# Editing a nanobody against a gammaproteobacterial adhesin

The target is an adhesin from Gammaproteobacteria, or possibly one domain of it: MRMIFTFIFLLPALALADTTTYLCNYGSYSDQEGNHKVKNKFELNFIVDKDTSKSYLLGNNGSSEVKLFESSDQLAFIEITATGNLMTTAIDSKFNSVHSRNSIMFGEMLPSQYYGKCEVK

The starting binder is a nanobody (VHH): QVQLVESGGGLVQPGGSLRLSCVDSRSILDDYYMNWYRQAPGKERELVAALLPNGKAYYADSVKGRFTISRDNAKNTVYLQMRDLKPEDTAVYYCNLEDSNTLRELPWGQGTQVTVSS

Predicted complex (target, then binder):
């Protein structure tokens, strides 16, 4: 009488990472002087962590928390720095992106708007 | 972590010159906007000079033509060359770095005192 032990290999459920990274690359920008090409790589990484309801922009040395606004057709990330710089990033459903910076330096408005595309990682 | 250390301040006569230094112990200055601020007693801290990663410099009108911001990447050092100093330039001078991606400031250093007095 052979007992056949059927070992059901329960594959561990893949832990669903509730973290999404948007890797955005910007090839051009506009300012008060007109339209320009980005000469060097300009890459921004946005991390969305739904477990904590927090979002981050990666810097060159660490990260900054940013505010996320979601709808069915778009994402927006918003940051205001301690020095009053306002930065906004929009990503559409086709992963086109606009990243905008508004700064004032010595009484002069220094706006810039970057154009590019994002990938989900 | 990252530490900014300012030096080169001191007492100088009107018309004199000083070169301030700011050392970033970490790394690549090309990743930062570099700024010099000053604060006189009883006044708000004010931006004096800024140097962008692309090498473009901006100055407050009160120092334009007298002050020059520069960098030496090999030494991780930012400079402020001050010439034709005036009594109204008397202040504590602070170096500041802003991350070019996030525009977040690195922690401020203690500053260096500049006193212009006859």

The site is made of beta strands and neighboring loops. At the start, the binder's CDR3 lies across the strands, against target L44, L57, N85, M87 and R101. Binder D31, Y32 and D99 hydrogen-bond to the target loop carrying N60 and N61, while CDR2 and the nearby framework cover the hydrophobic target pair M105 and F106. Numbering is sequential along each chain and follows no antibody scheme.

Every structure and effect here comes from a model that predicts and rates the interface, so nothing is measured. Each round starts from the running best, and its edits are kept only if the variant comes out ahead.

Round 1. With R26->Y, D99->E and S100->K, predicted affinity decreases relative to the starting design. The longer E99 keeps the hydrogen bond to the backbone of target N60 but loses the one to its side chain, and binder D31 also lets go of N60. K100 bonds to target R101 through its backbone, as serine did, and Y26 loses a faint contact with target N61. A looser hold on this loop may be the cost, despite new bonds from binder R104 to the target backbone.

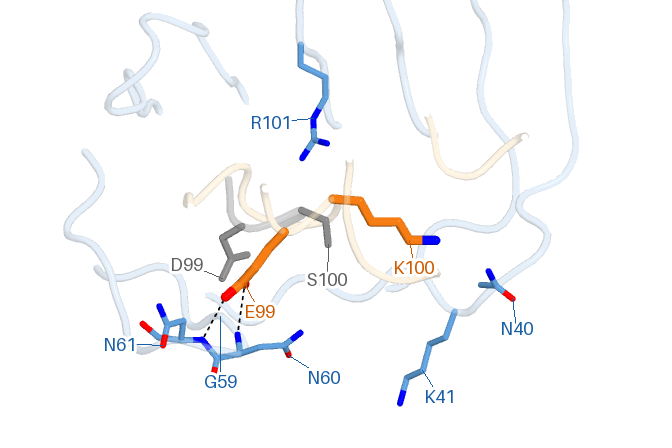
D99->E and S100->K near target G59, N60, N61 and R101, with old side chains in gray, new ones in orange and target residues in blue. These views use one predicted model apiece and draw its polar contacts as dashes; the description keeps to bonds found in a majority of the models.

Round 2. Y33->W, N101->R and R104->H come out ahead in the prediction and give a new running best. Where tyrosine only grazed target R101, the broad indole of W33 lies against target R101, S103, M105 and L110. Binder R101 trades target L44 for F42 and Y114, aromatic partners that suit a long side chain with a flat, charged tip, and its backbone bond moves from target R101 to H99. H104 meets target L57 and hydrogen-bonds to target E79. The pose shifts: CDR1 gives up its bonds to target N60 and N61, binder D31 finds target N40, and binder K56 forms a salt bridge with target E108. All three edits add contact, so none can take sole credit.

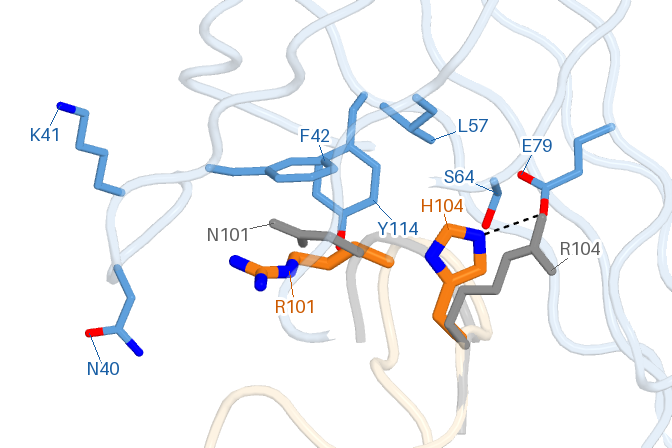
N101->R and R104->H with target F42, L57, E79 and Y114, the old binder laid onto the new pose.

Round 3. The pair Y32->S and W33->D lowers predicted affinity. Neither new residue holds a lasting contact, and the pose shifts, breaking the links to target N40 and E108. Binder Y32 was only brushing target N60, so the likelier cause is position 33, where a short, charged aspartate cannot cover the partly hydrophobic surface under the indole.

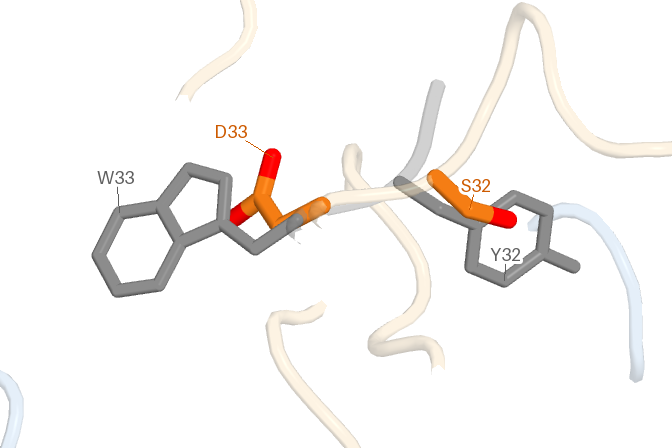
W33->D and Y32->S, the old binder laid onto the new pose, with no target residue close enough to draw.

Round 4. Y32->A, R101->F and L103->W come out far behind in the prediction. The model cannot place this variant reliably, so there are no new contacts to interpret. In the running best, binder L103 fits against target N85 and R101, where tryptophan may be too bulky, and phenylalanine at binder 101 lacks arginine's reach and charge. Both explanations are conjecture.

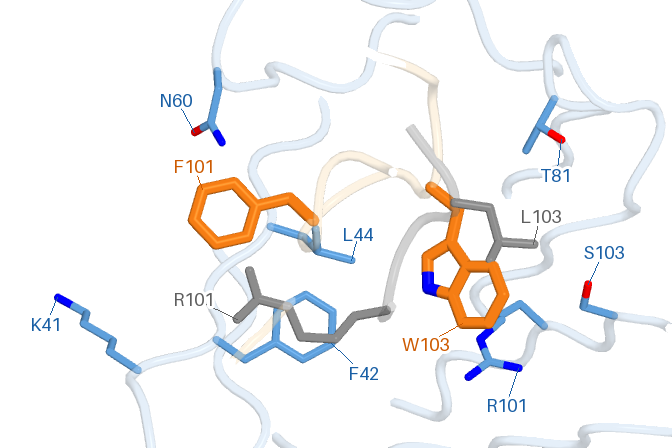
R101->F and L103->W laid onto the earlier pose, near target F42, L44, T81, R101 and S103.

Round 5. After W33->R and R101->S, predicted affinity decreases sharply, and again no trustworthy pose emerges. The edits remove both the indole over target M105 and L110 and the arginine against target F42 and Y114. I suspect too little is left to hold the binder's orientation.

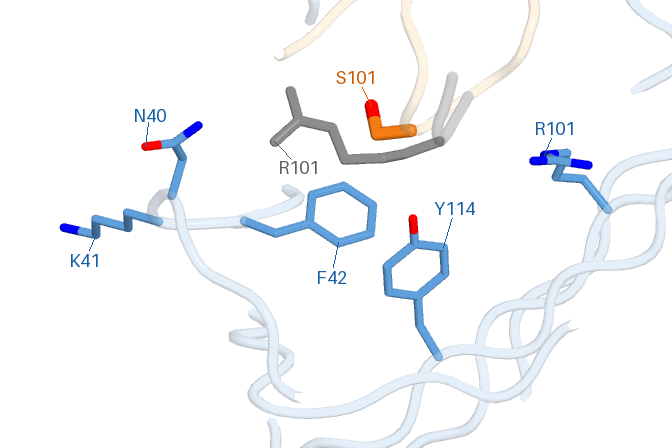
R101->S laid onto the earlier pose, near target K41, F42, R101 and Y114.

Round 6. K56->R, Y59->T and E105->L increase predicted affinity, and all three are carried forward. R56 keeps the salt bridge to target E108, T59 stays at the fringe of target F106, and L105 rests on target T83 as glutamate did. Binder L103 gains a contact with target S103. Leucine may be cheaper to bury than a carboxylate, but the contacts change too little to explain the gain.

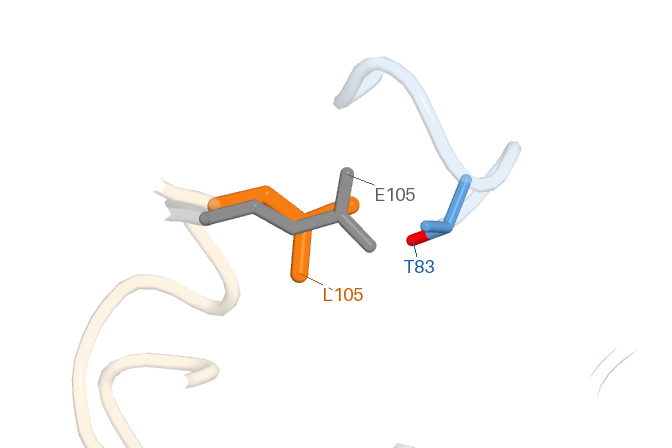
E105->L beside target T83.

Round 7. Combining Y58->S with R101->G puts the variant far behind the new running best in the prediction. S58 still touches target F106 and hydrogen-bonds to target E108, but no longer covers M105. Binder R101 had been bonding to the backbone of target K41 as well as lying on F42 and Y114, and glycine offers only a backbone bond to target R101. Binder D31 loses target N40 too. Lost side-chain packing at both edited positions is a plausible cause.

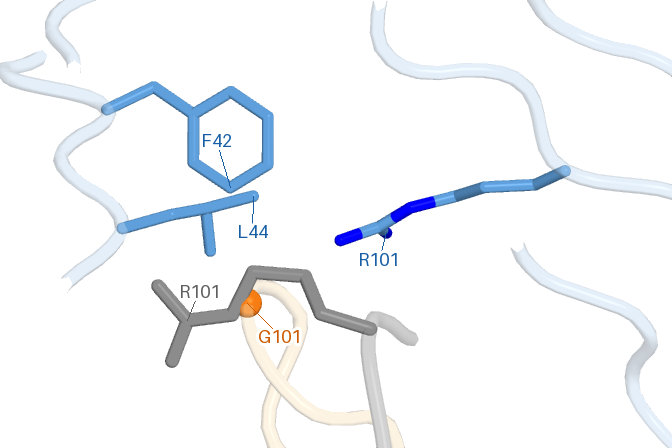
R101->G with target F42, L44 and R101, the old binder laid onto the new pose.

Round 8. W33->T, R101->S and L103->R bring a large decrease in predicted affinity. T33 makes no stable contact, and S101 keeps target F42 but not Y114 or K41. Binder R103 finds target M87 and a hydrogen bond to target S103, yet places its positive charge close to target R101, where leucine was neutral. That repulsion probably adds to the cost of shrinking the other two side chains.

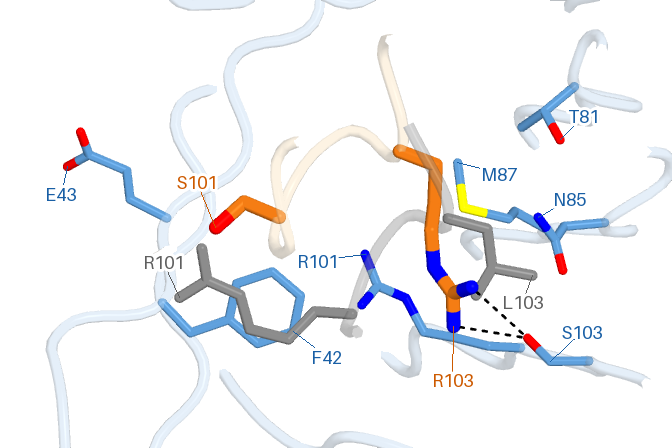
L103->R and R101->S among target F42, N85, M87, R101 and S103.

Round 9. The variant with Y58->L and R101->Y comes out far behind in the prediction. L58 makes reasonable hydrophobic contact with target M105, F106 and L110, though it leaves E108. Y101 keeps target F42 but turns toward L44, G59 and N60, abandoning Y114, K41 and H99. It still touches plenty of target surface, which suggests that where this side chain sits matters more than how much it touches.

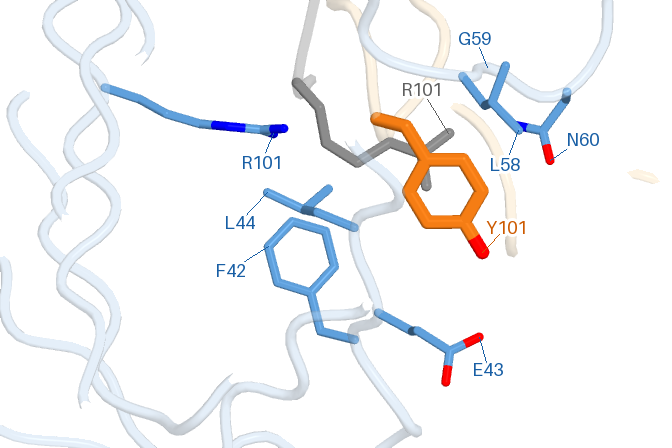
R101->Y with target F42, L44, G59 and N60, the old binder laid onto the new pose.

Round 10. With S100->K, R101->E and H104->A, predicted affinity falls steeply. The modelled placement is too uncertain to read. Judging from the old contacts, glutamate reverses the charge beside target F42 and Y114, and alanine cannot make histidine's hydrogen bond to target E79. Either could unsettle CDR3.

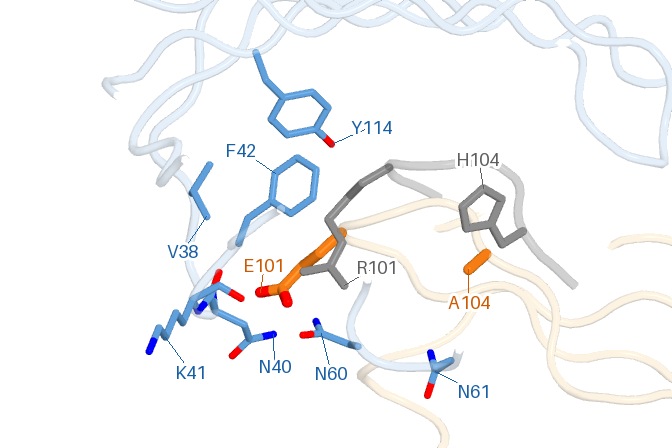
R101->E and H104->A laid onto the earlier pose, near target N40, K41, F42 and Y114.

Round 11. D31->Q, Y58->A and S100->K leave the design far behind in the prediction. Q31 loses the bond to target N40, while K100 preserves the backbone bond to target R101. A58 retains only target F106, and the unedited binder W33 comes away from target S103, M105 and L110. Binder positions 33 and 58 share target M105, so trimming one may loosen the other.

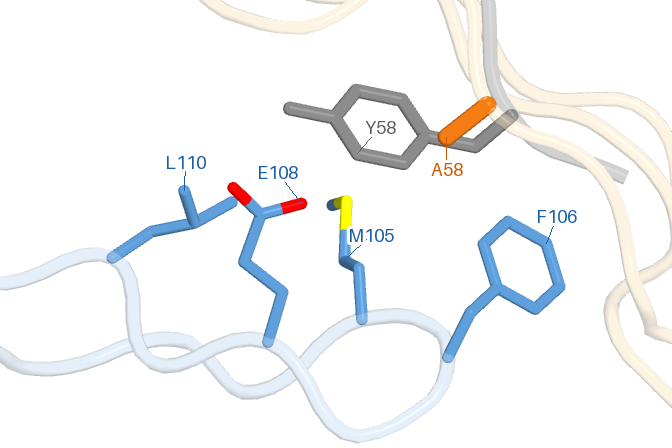
Y58->A facing target M105, F106, E108 and L110.

Round 12. D30->N, Y32->F and T102->A decrease predicted affinity greatly, and the model settles on no dependable arrangement. Of the residues replaced, only T102 was closely engaged, sitting against target F42 and M87. Binder D30 merely skimmed target N40, and Y32 had no regular partner. That makes the threonine my first suspect, although this round does not isolate it.

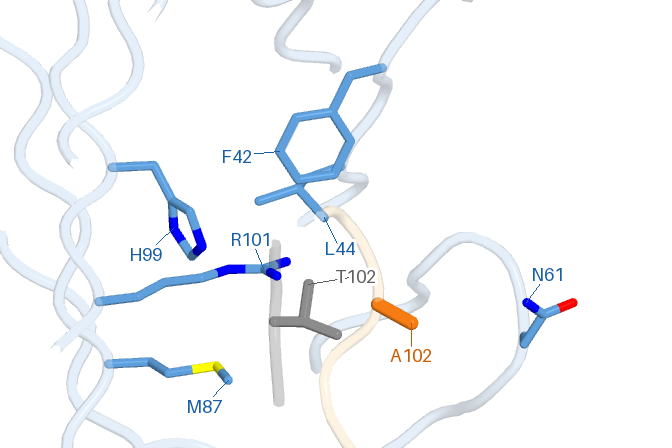
T102->A among target F42, L44, M87, H99 and R101.

Round 13. For W33->F, A50->D and T59->I, the result is a large drop in predicted affinity. F33 keeps target M105 but does not span to R101, S103 and L110, so an aromatic ring alone may not be enough. D50 puts a carboxylate against hydrophobic target M105 and F106, which probably costs more in lost hydration than it gains in contact. I59 remains peripheral.

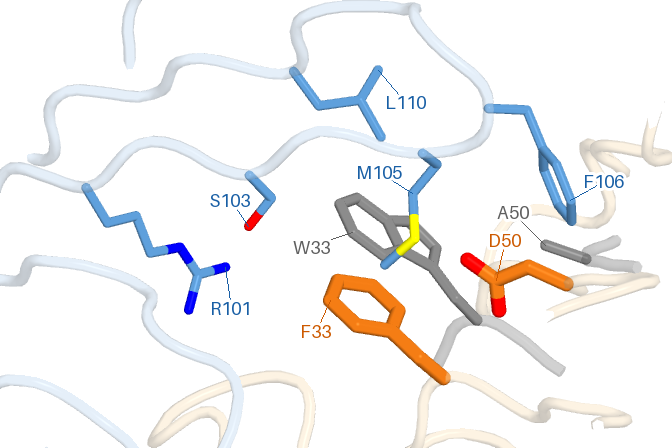
W33->F and A50->D with target R101, S103, M105, F106 and L110.

Round 14. T59->W, R101->M and L105->Y finish far behind in the prediction. The larger rings find nothing new: W59 hardly reaches target F106, and Y105 stays on target T83. M101 touches target F42 and E43 but loses Y114 and the bonds to K41 and H99. Methionine has much of arginine's length without its charged, hydrogen-bonding tip, which may be what this spot needs. A new salt bridge from binder R56 to target E33 does not rescue the variant.

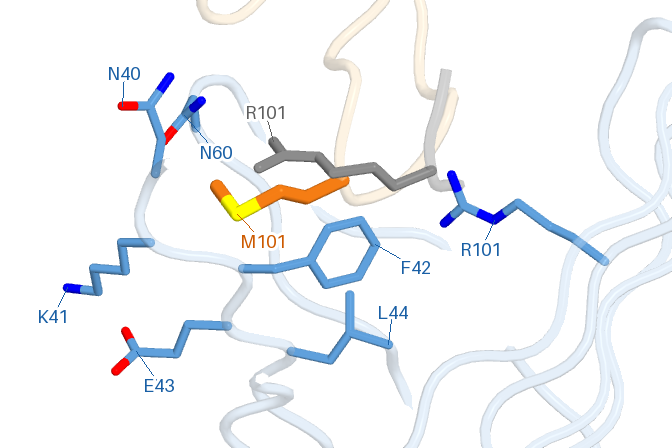
R101->M near target K41, F42, E43 and R101.

Round 15. When Y32->F, Y58->D and L106->E are made together, predicted affinity decreases sharply. No reliable complex is predicted. Binder Y32 and L106 had little contact to lose, so I would look first at position 58, where aspartate would bring a negative charge up to hydrophobic target M105 and F106 and acidic E108.

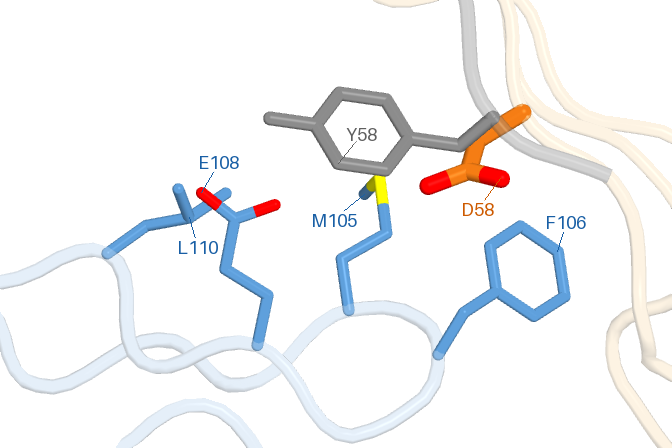
Y58->D beside target M105, F106, E108 and L110.

Round 16. Y58->G, T59->I and L106->D come out a long way behind in the prediction. G58 and I59 only graze target F106, and D106 has no consistent partner. The pose shifts, with binder D31 returning from target N40 to N60 and binder W33 losing target R101. Removing the side chain that covered target M105 and F106 seems the most direct explanation.

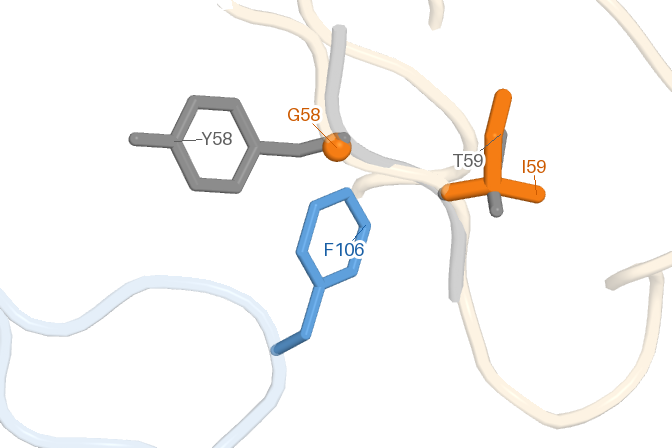
Y58->G and T59->I near target F106, the old binder laid onto the new pose.

Round 17. S100->W with H104->I strongly decreases predicted affinity. W100 takes up target F42 and Y114, the surface binder R101 uses in the running best. I104 leaves target L57 and E79 for S63 and S64, with no polar group to replace histidine's hydrogen bond. The pose shifts, and binder D31 and W33 both lose contacts. The added tryptophan may therefore be competing with its own neighbor for the aromatic patch.

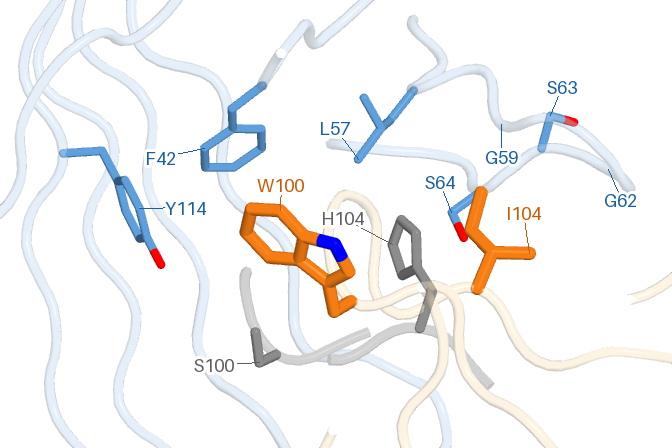
H104->I and S100->W with target F42, L57, S63, S64 and Y114.

Round 18. With D31->H and Y58->M, predicted affinity increases, and the variant becomes the running best. M58 gives up the hydrogen bond to target E108 but still lies against M105, F106 and E108, a largely hydrophobic patch that suits a long, flexible thioether. H31 makes no persistent contact, and binder D30 takes over the bond to target N40. Tyrosine's hydroxyl thus appears dispensable, though the contacts do not reveal which edit brings the gain.

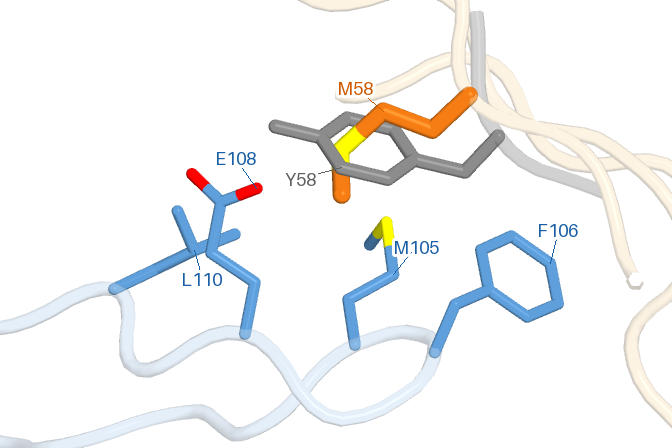
Y58->M against target M105, F106, E108 and L110.

Round 19. Y32->F, L52->Y and P107->K come out behind in the prediction. In the current running best, binder Y32 hydrogen-bonds to target N60, which phenylalanine's side chain cannot do. K107 loses most of proline's contact with target N61. Y52 gains target L110, but binder W33 slips off target R101. The losses along the target's N60 loop may outweigh the new contact.

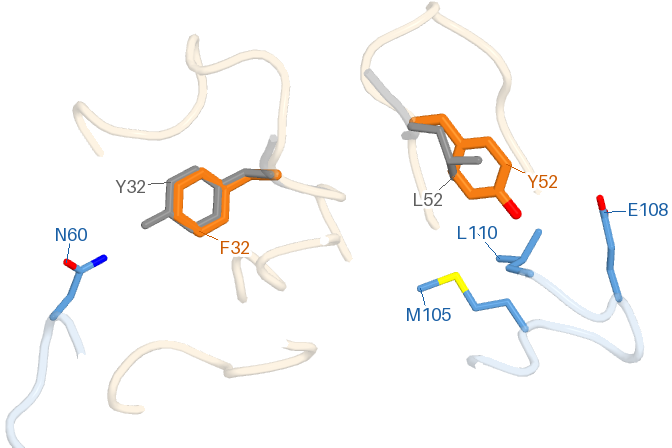
L52->Y and Y32->F with target N60, M105, E108 and L110.

The best design overall is the one from round 18, with predicted affinity far above the start and a confidently modelled interface. It carries Y33->W, N101->R and R104->H from round 2, K56->R, Y59->T and E105->L from round 6, and D31->H and Y58->M from round 18.

Its sequence is: QVQLVESGGGLVQPGGSLRLSCVDSRSILDHYWMNWYRQAPGKERELVAALLPNGRAMTADSVKGRFTISRDNAKNTVYLQMRDLKPEDTAVYYCNLEDSRTLHLLPWGQGTQVTVSS

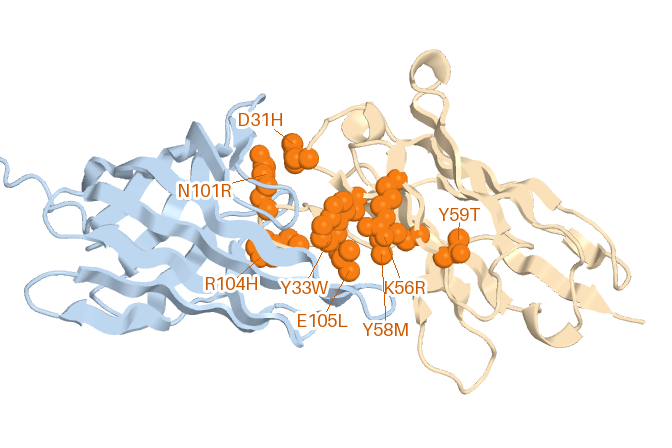
The whole final complex, with the target in pale blue, the binder in pale orange and side chains that differ from the start as orange spheres.

Against this target, the predictions favor a binder that covers two patches at once. At target F42 and Y114, they favor arginine at binder 101, lying against the rings and bonding to the backbone of target K41. Every variant that replaces it falls far behind, although each carries other edits too. Its CDR3 neighbors complete the fit: a small S100 bonding through its backbone to target R101, T102 against target F42 and M87, a neutral L103 beside target R101, and H104 hydrogen-bonding to target E79.

At target M105, F106 and L110, the predictions favor broad hydrophobic cover, with tryptophan at binder 33 and methionine or tyrosine at 58, supported by binder L47 and A50. Around the rim they favor a positive residue at binder 56 for target E108, and hydrogen bonds from CDR1 to target N40 and N60. They argue against shrinking binder 33, 58 or 101, putting acids against the target's M105 and F106, adding positive charge at binder 103, or crowding the arginine with a bulky residue at binder 100. New contacts elsewhere do not make up for losing either patch in these predictions.